# Side-chain chemistry of a minibinder for a PemK/MazF toxin

This site asks a binder to cover hydrophobic side chains while accommodating the charges around them. A short strand and a helix present valine, leucine and tryptophan, with basic loop residues on one side and acidic helix residues on the other. The target was a type II toxin-antitoxin system PemK/MazF family toxin from a Patescibacteria bacterium, possibly a single domain of it.

Target sequence: MQNKNIHSSDIWLVSSDPSVGREYVGVRPAVVIQQEFLPEVGGLYTVMLMGSYKQKRWKHDVLVQTSEVNHLRKPTLVKVQHIQSYDVSRFIRKIGMLEDQWFLLIQEYLRSHFGL

Starting binder, 64 residues: SKKEKYAKYLQIAEQQLSKFEKELKNGEAKSPEEKAFAKDMIFEFKLLRKAVRKRAKKQGIKLN

Here is the predicted structure of the unmutated complex.
């Protein structure tokens, strides 16, 4: 199938699910949040969708400033409750990598959210 | 090393907290949008500081 090197903390442009809101088919950034990679059964990857910093921010959403590492064009929110399991075919192009300090906040949210 | 990395994140957090808190206090963040962004960044860097200290303590790493 497609050979893509998708790693934890990568930020990729992804094709969002058109089955939710037929008129809205978007290409948007997403950060890969899994640390362990599951067996290769079509390349499913767990991501959090990202959106404009001007969108409504949930209390624990992570606001990411632009940097030379993440290559974001403007401040961007990691929508921590928008967790998706996307097939590798939805991964269009790697943008960059999320810095460890922001990834740490995502992990702290997940621990709290799941009671771990 | 993890100690050096965590120390770096704390330094960044303290510097950014001071910066944004001063911007709100001194009136440099004038528009509602600028004020909201500064408040968001203050909140976020406070979370970062707390998370780093929590992890360092759990791992037995002493930070200043």

All structures and binding effects here are computed estimates, which only experiments could confirm.

The binder made most of its contacts through its second helix. Each variant was built from the best design so far, called the reference, and compared with it. The starting binder was the first reference.

## 1. R55K

Binder R55, on the second helix, lay against target L104, hydrogen-bonded to Q107 and formed a salt bridge with E108, close to the like-charged R111. Relative to the reference, R55K was predicted to make a poorer binder. No reliable binding arrangement emerged, so positive charge alone apparently could not replace arginine. The reference stood.

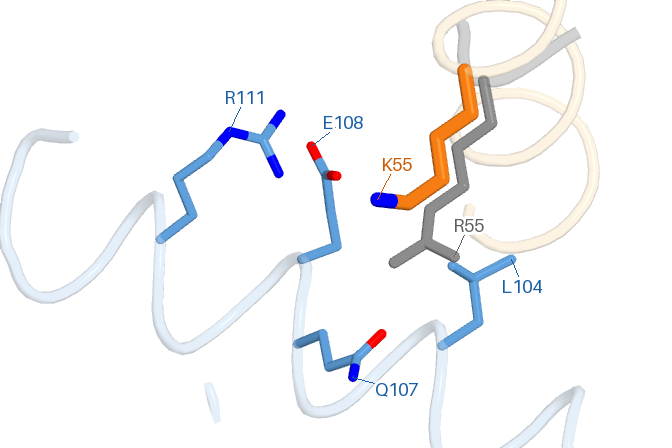
Close-up of R55K with target L104, Q107, E108 and R111, showing the old side chain in gray, the new one in orange and target residues in blue. Throughout, dashed lines are the polar contacts of just the one model drawn; the text follows the consensus of the predictions, so the two can differ.

## 2. F43E

Binder F43, on the same helix, rested against K59 in a target loop. The model suggested that F43E did not appreciably affect recognition. Glutamate might have paired with the lysine, but it made no lasting contact, and binder A51 also lost touch with target E108. The ring probably contributed little, and the change was not kept.

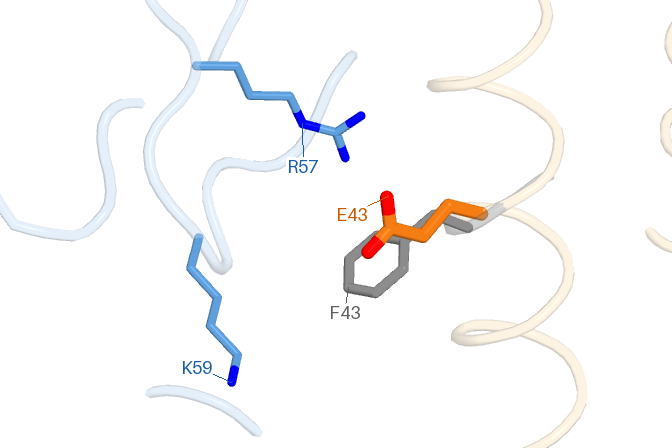
Close-up of F43E with target R57 and K59.

## 3. E44A

Binder E44, central to the interface, formed a salt bridge with target R57, packed against V62, L63, W102 and L105, and hydrogen-bonded to the L63 backbone. Toward the target, the E44A variant was predicted to be neither stronger nor weaker. The binder sat differently, with alanine touching only L105. Glutamate's contacts may have been offset by the cost of burying its charge, although the altered placement clouded the comparison. E44 stayed.

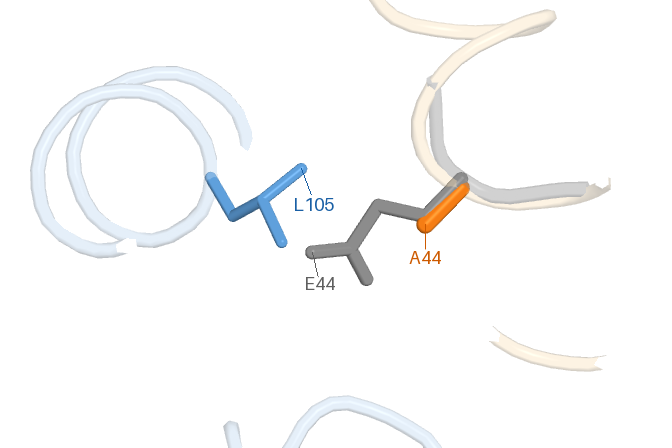
Close-up of E44A with target L105, with the old binder laid onto the new pose.

## 4. R55D

R55D reversed the charge of the binder residue that contacted target L104, Q107 and E108. It was computed to make the design bind worse, and was dropped. The model could not place this variant with confidence. Repulsion between aspartate and E108 was a plausible contributor, though it could not explain the earlier lysine result.

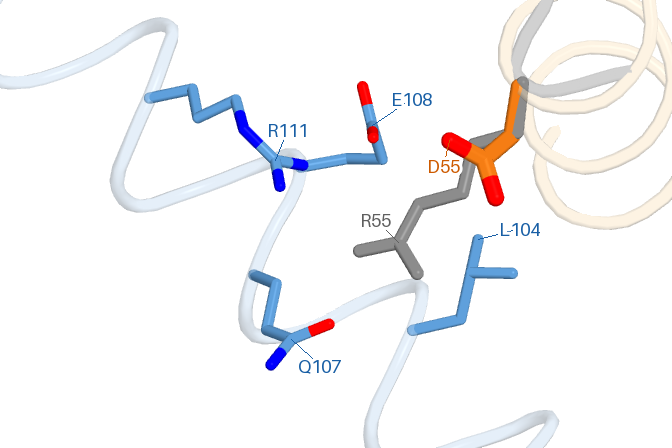
Close-up of R55D with target L104, Q107, E108 and R111, with the variant laid onto the earlier design's pose.

## 5. F37M

Binder F37, early in the second helix, packed against target L63 and P75. Relative to the reference, F37M made a better predicted binder. Methionine kept both contacts and added Y53, perhaps because a flexible chain fitted between the target's loops better than a rigid ring. Contacts shifted farther along the helix too, with binder R55 leaving L104 to pack against E108. This variant became the reference.

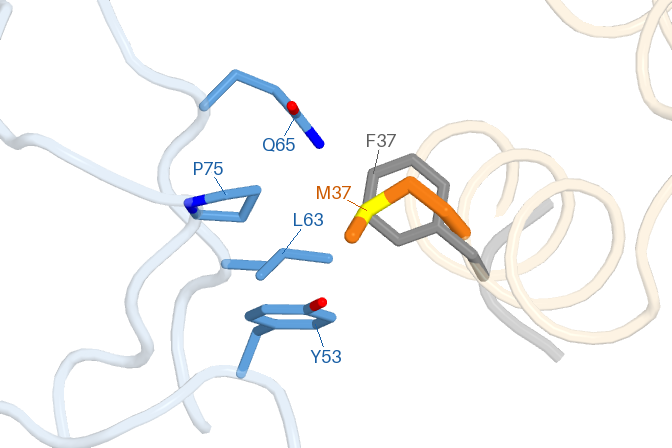
Close-up of F37M with target Y53, L63, Q65 and P75.

## 6. L48M

Binder L48 sat against Q101, W102 and L105 on the target helix. The model suggested that L48M hindered recognition. Methionine touched the same residues, and the binder even regained some contacts elsewhere, so the contacts did not explain the loss. Leucine's compact, branched shape may simply have fitted better, and it was retained.

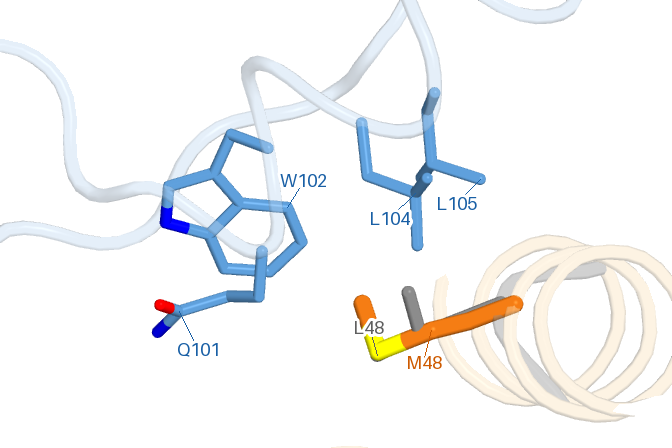
Close-up of L48M with target Q101, W102, L104 and L105.

## 7. R55F

Binder R55 now lay against target E108 and R111, still forming its salt bridge with E108. The R55F variant was predicted to be a far weaker binder than the reference. It had no dependable placement on the target. A bulky ring may have been hard to accommodate beside these charged side chains, and the change was discarded.

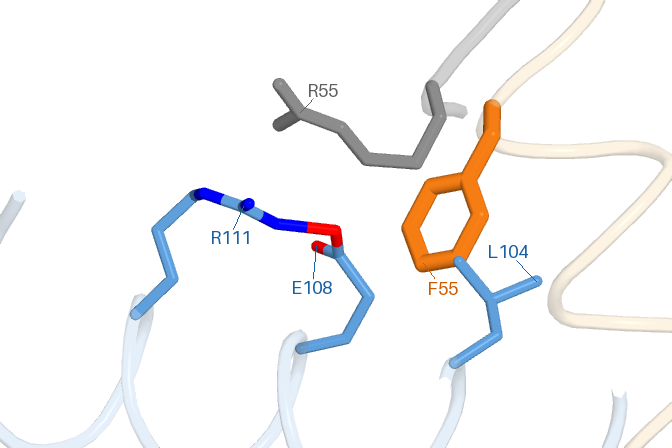
Close-up of R55F with target L104, E108 and R111.

## 8. K5L

Binder K5, on the first helix, only grazed target D100. In the prediction, K5L made the design bind worse. No convincing complex emerged, which so marginal a contact did not readily explain. Lysine may have supplied longer-range attraction to the acidic surface, or helped the binder's own helix. K5 stayed.

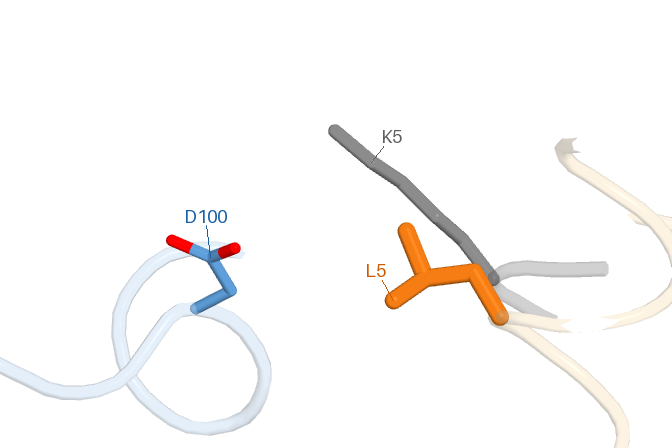
Close-up of K5L with target D100.

## 9. Y9H

Binder Y9, one turn farther along, packed against target D100 and Q101. Relative to the reference, Y9H was expected to make a poorer binder. Histidine kept both contacts, but binder M37 lost target L63, and binder F43 moved from K59 to R57. The smaller, more polar ring may have braced the binder less well. The change was not kept.

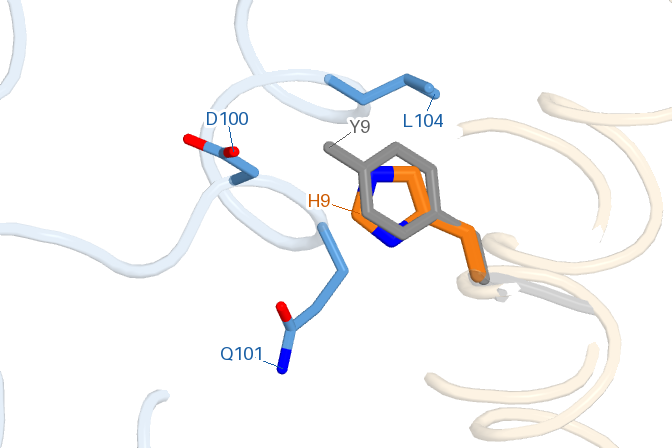
Close-up of Y9H with target D100, Q101 and L104.

## 10. R55H

R55H put a shorter, mostly neutral side chain where the binder's arginine met target E108 and R111. The model suggested that this hindered recognition. As with lysine, aspartate and phenylalanine, the binding arrangement was uncertain, so there were no trustworthy contacts to explain the result. Histidine may have given up arginine's interactions without supplying useful packing. The reference stood.

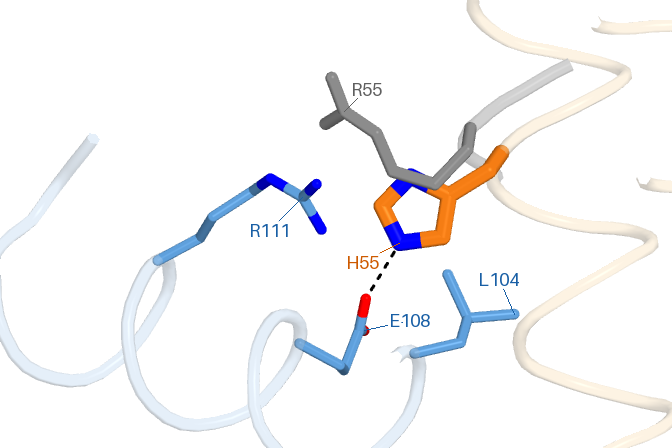
Close-up of R55H with target L104, E108 and R111.

## 11. F43Y

F43Y added a hydroxyl to the binder ring resting on target K59. The variant was predicted to be neither stronger nor weaker than the reference. Tyrosine packed against R57 and hydrogen-bonded to the K59 backbone, but an exposed hydrogen bond often just replaces one with water. Together with F43E, this suggested a tolerant position. F43 stayed.

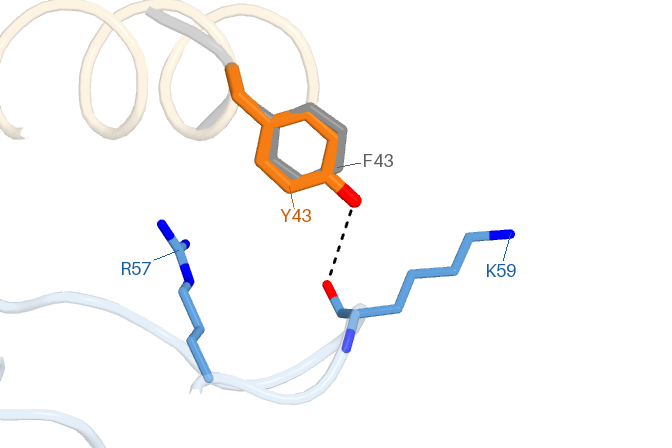
Close-up of F43Y with target R57 and K59.

## 12. E44Q

Binder E44 still paired with target R57, hydrogen-bonded to the L63 backbone and packed against V62, L63 and W102. E44Q, which removed the charge while preserving the shape, was computed to make the design bind far better.

Glutamine gave up the salt bridge, kept the other contacts and added L105. Nearby, binder D40 and the backbone of M37 gained hydrogen bonds to target Y53. A neutral amide probably cost less to bury among hydrophobic residues than a carboxylate did. This also fitted the even result for alanine, which shed the charge but lost most contacts. The variant became the reference.

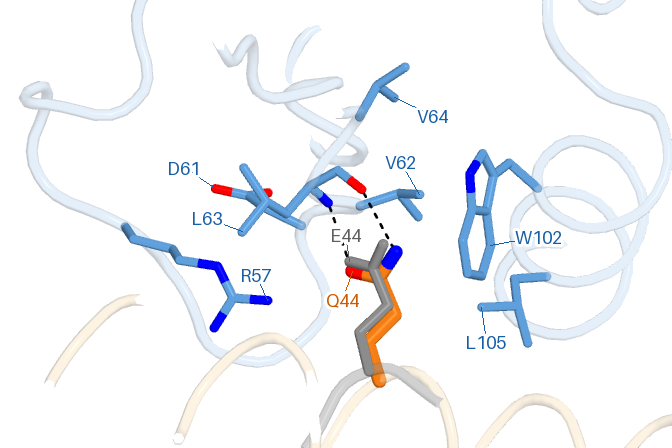
Close-up of E44Q with target R57, V62, L63, W102 and L105.

## 13. Q44V

Binder Q44 packed against target V62, L63, W102 and L105 and hydrogen-bonded to the L63 backbone. Relative to the reference, Q44V made a far poorer predicted binder. Valine touched only L63 and W102, the backbone hydrogen bond disappeared, and both neighboring hydrogen bonds to Y53 were lost. Neutrality was apparently insufficient without glutamine's reach and polar tip. Q44 was retained.

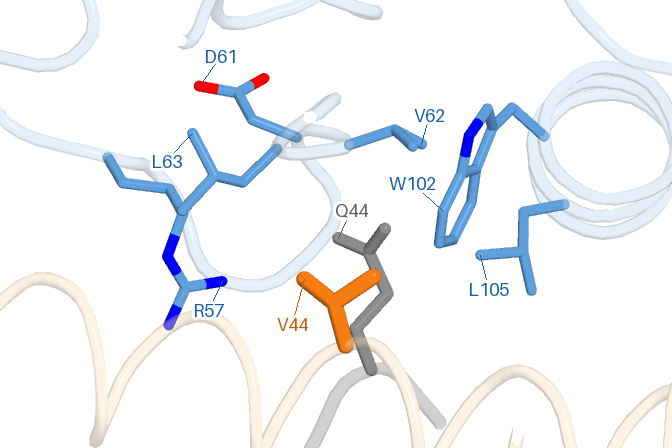
Close-up of Q44V with target V62, L63, W102 and L105.

## 14. R55V

In the current reference, binder R55 touched target L104, hydrogen-bonded to Q107 and paired with E108, still near R111. The model suggested that R55V enhanced recognition. Valine simply packed against E108, while binder Y6 gained a contact with target L104.

A compact nonpolar group may have relieved repulsion from R111 without introducing a ring or a charge. However, the other replacements at 55 all preceded E44Q, so a more secure center might also have made arginine dispensable. This variant became the reference.

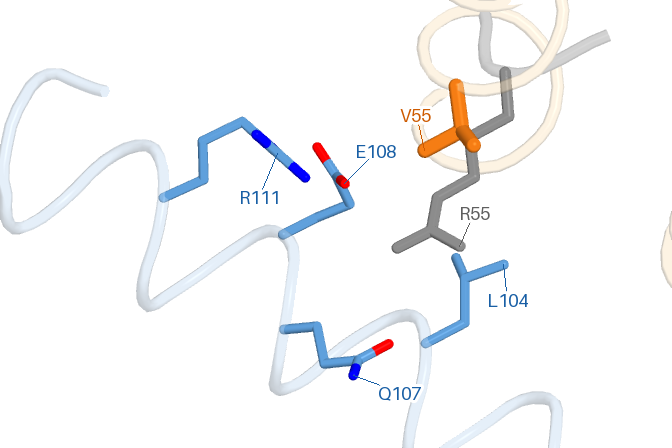
Close-up of R55V with target L104, Q107, E108 and R111.

## 15. D40Q

Binder D40 hydrogen-bonded to target Y53 and packed against R57, forming a salt bridge with it. The D40Q variant was predicted to be the weaker binder. Glutamine touched R57 and L63 and hydrogen-bonded to the backbones of K59 and D61, but lost the salt bridge and the bond to Y53. Unlike the charge at 44, this one apparently suited its polar surroundings. D40 stayed.

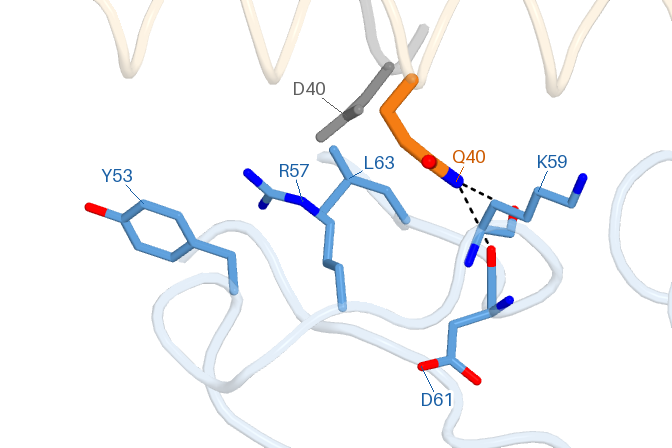
Close-up of D40Q with target Y53, R57, K59, D61 and L63.

## 16. Y9F

Binder Y9 now packed against target D100, Q101 and L104. In the prediction, Y9F made the design bind no differently. Phenylalanine preserved all these contacts. Considered alongside Y9H, this suggested that the six-membered ring mattered more than the hydroxyl. The reference stood.

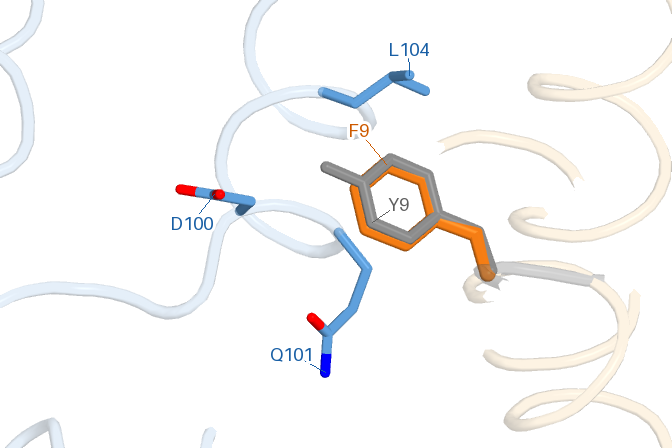
Close-up of Y9F with target D100, Q101 and L104.

## 17. S31T

Binder S31 lay in a loop, with no persistent target contact. Relative to the reference, S31T was predicted to make an equivalent binder. Threonine also stayed clear of the target, so its extra methyl group presumably had little to influence. The change was not kept.

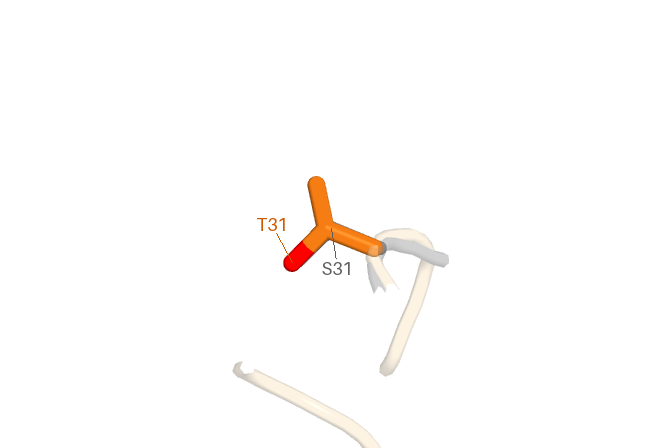
Close-up of S31T, with no target residue near enough to be drawn.

## The resulting design

The best design overall carried F37M, E44Q and R55V. It was predicted to bind far better than the starting binder, with a confidently modelled interface.

Final sequence: SKKEKYAKYLQIAEQQLSKFEKELKNGEAKSPEEKAMAKDMIFQFKLLRKAVRKVAKKQGIKLN

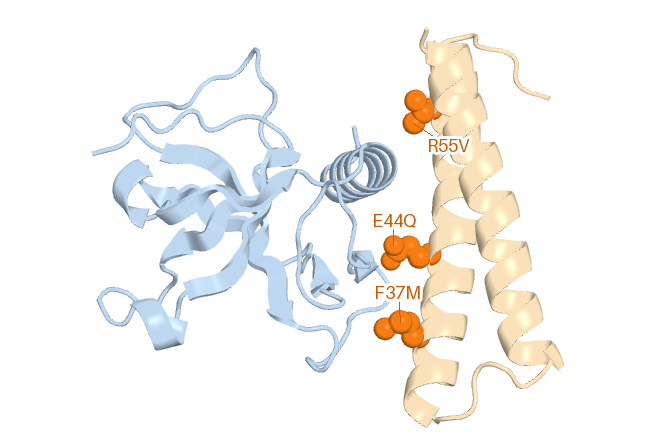
The whole final complex, with the target in pale blue, the binder in pale orange and the side chains that differ from the start as orange spheres.

## What this target wants from a binder

The predictions favored a neutral, hydrogen-bonding side chain at the center. In the final model, binder Q44 packed against target V62, L63 and W102 and hydrogen-bonded to both R57 and the L63 backbone. Leucine was preferred to methionine at binder position 48, against target Q101 and W102. Binder M41, F45, A51 and V52 added packing but were never varied.

Toward the target's loops, the predictions favored flexible methionine at binder position 37, against Y53 and P75, and aspartate at 40, engaging Y53 and R57. Along the target helix, they favored tyrosine or phenylalanine at binder position 9 and, with Q44 in place, compact valine at 55. Positions 31 and 43 tolerated the changes tried.

The predictions argued against glutamate or a short side chain at 44, glutamine at 40, histidine at 9 and leucine at 5. They also disfavored lysine, aspartate, histidine and especially phenylalanine at 55, at least alongside E44. Overall, they favored keeping charge where it met polar partners and removing it where hydrophobic residues closed around it.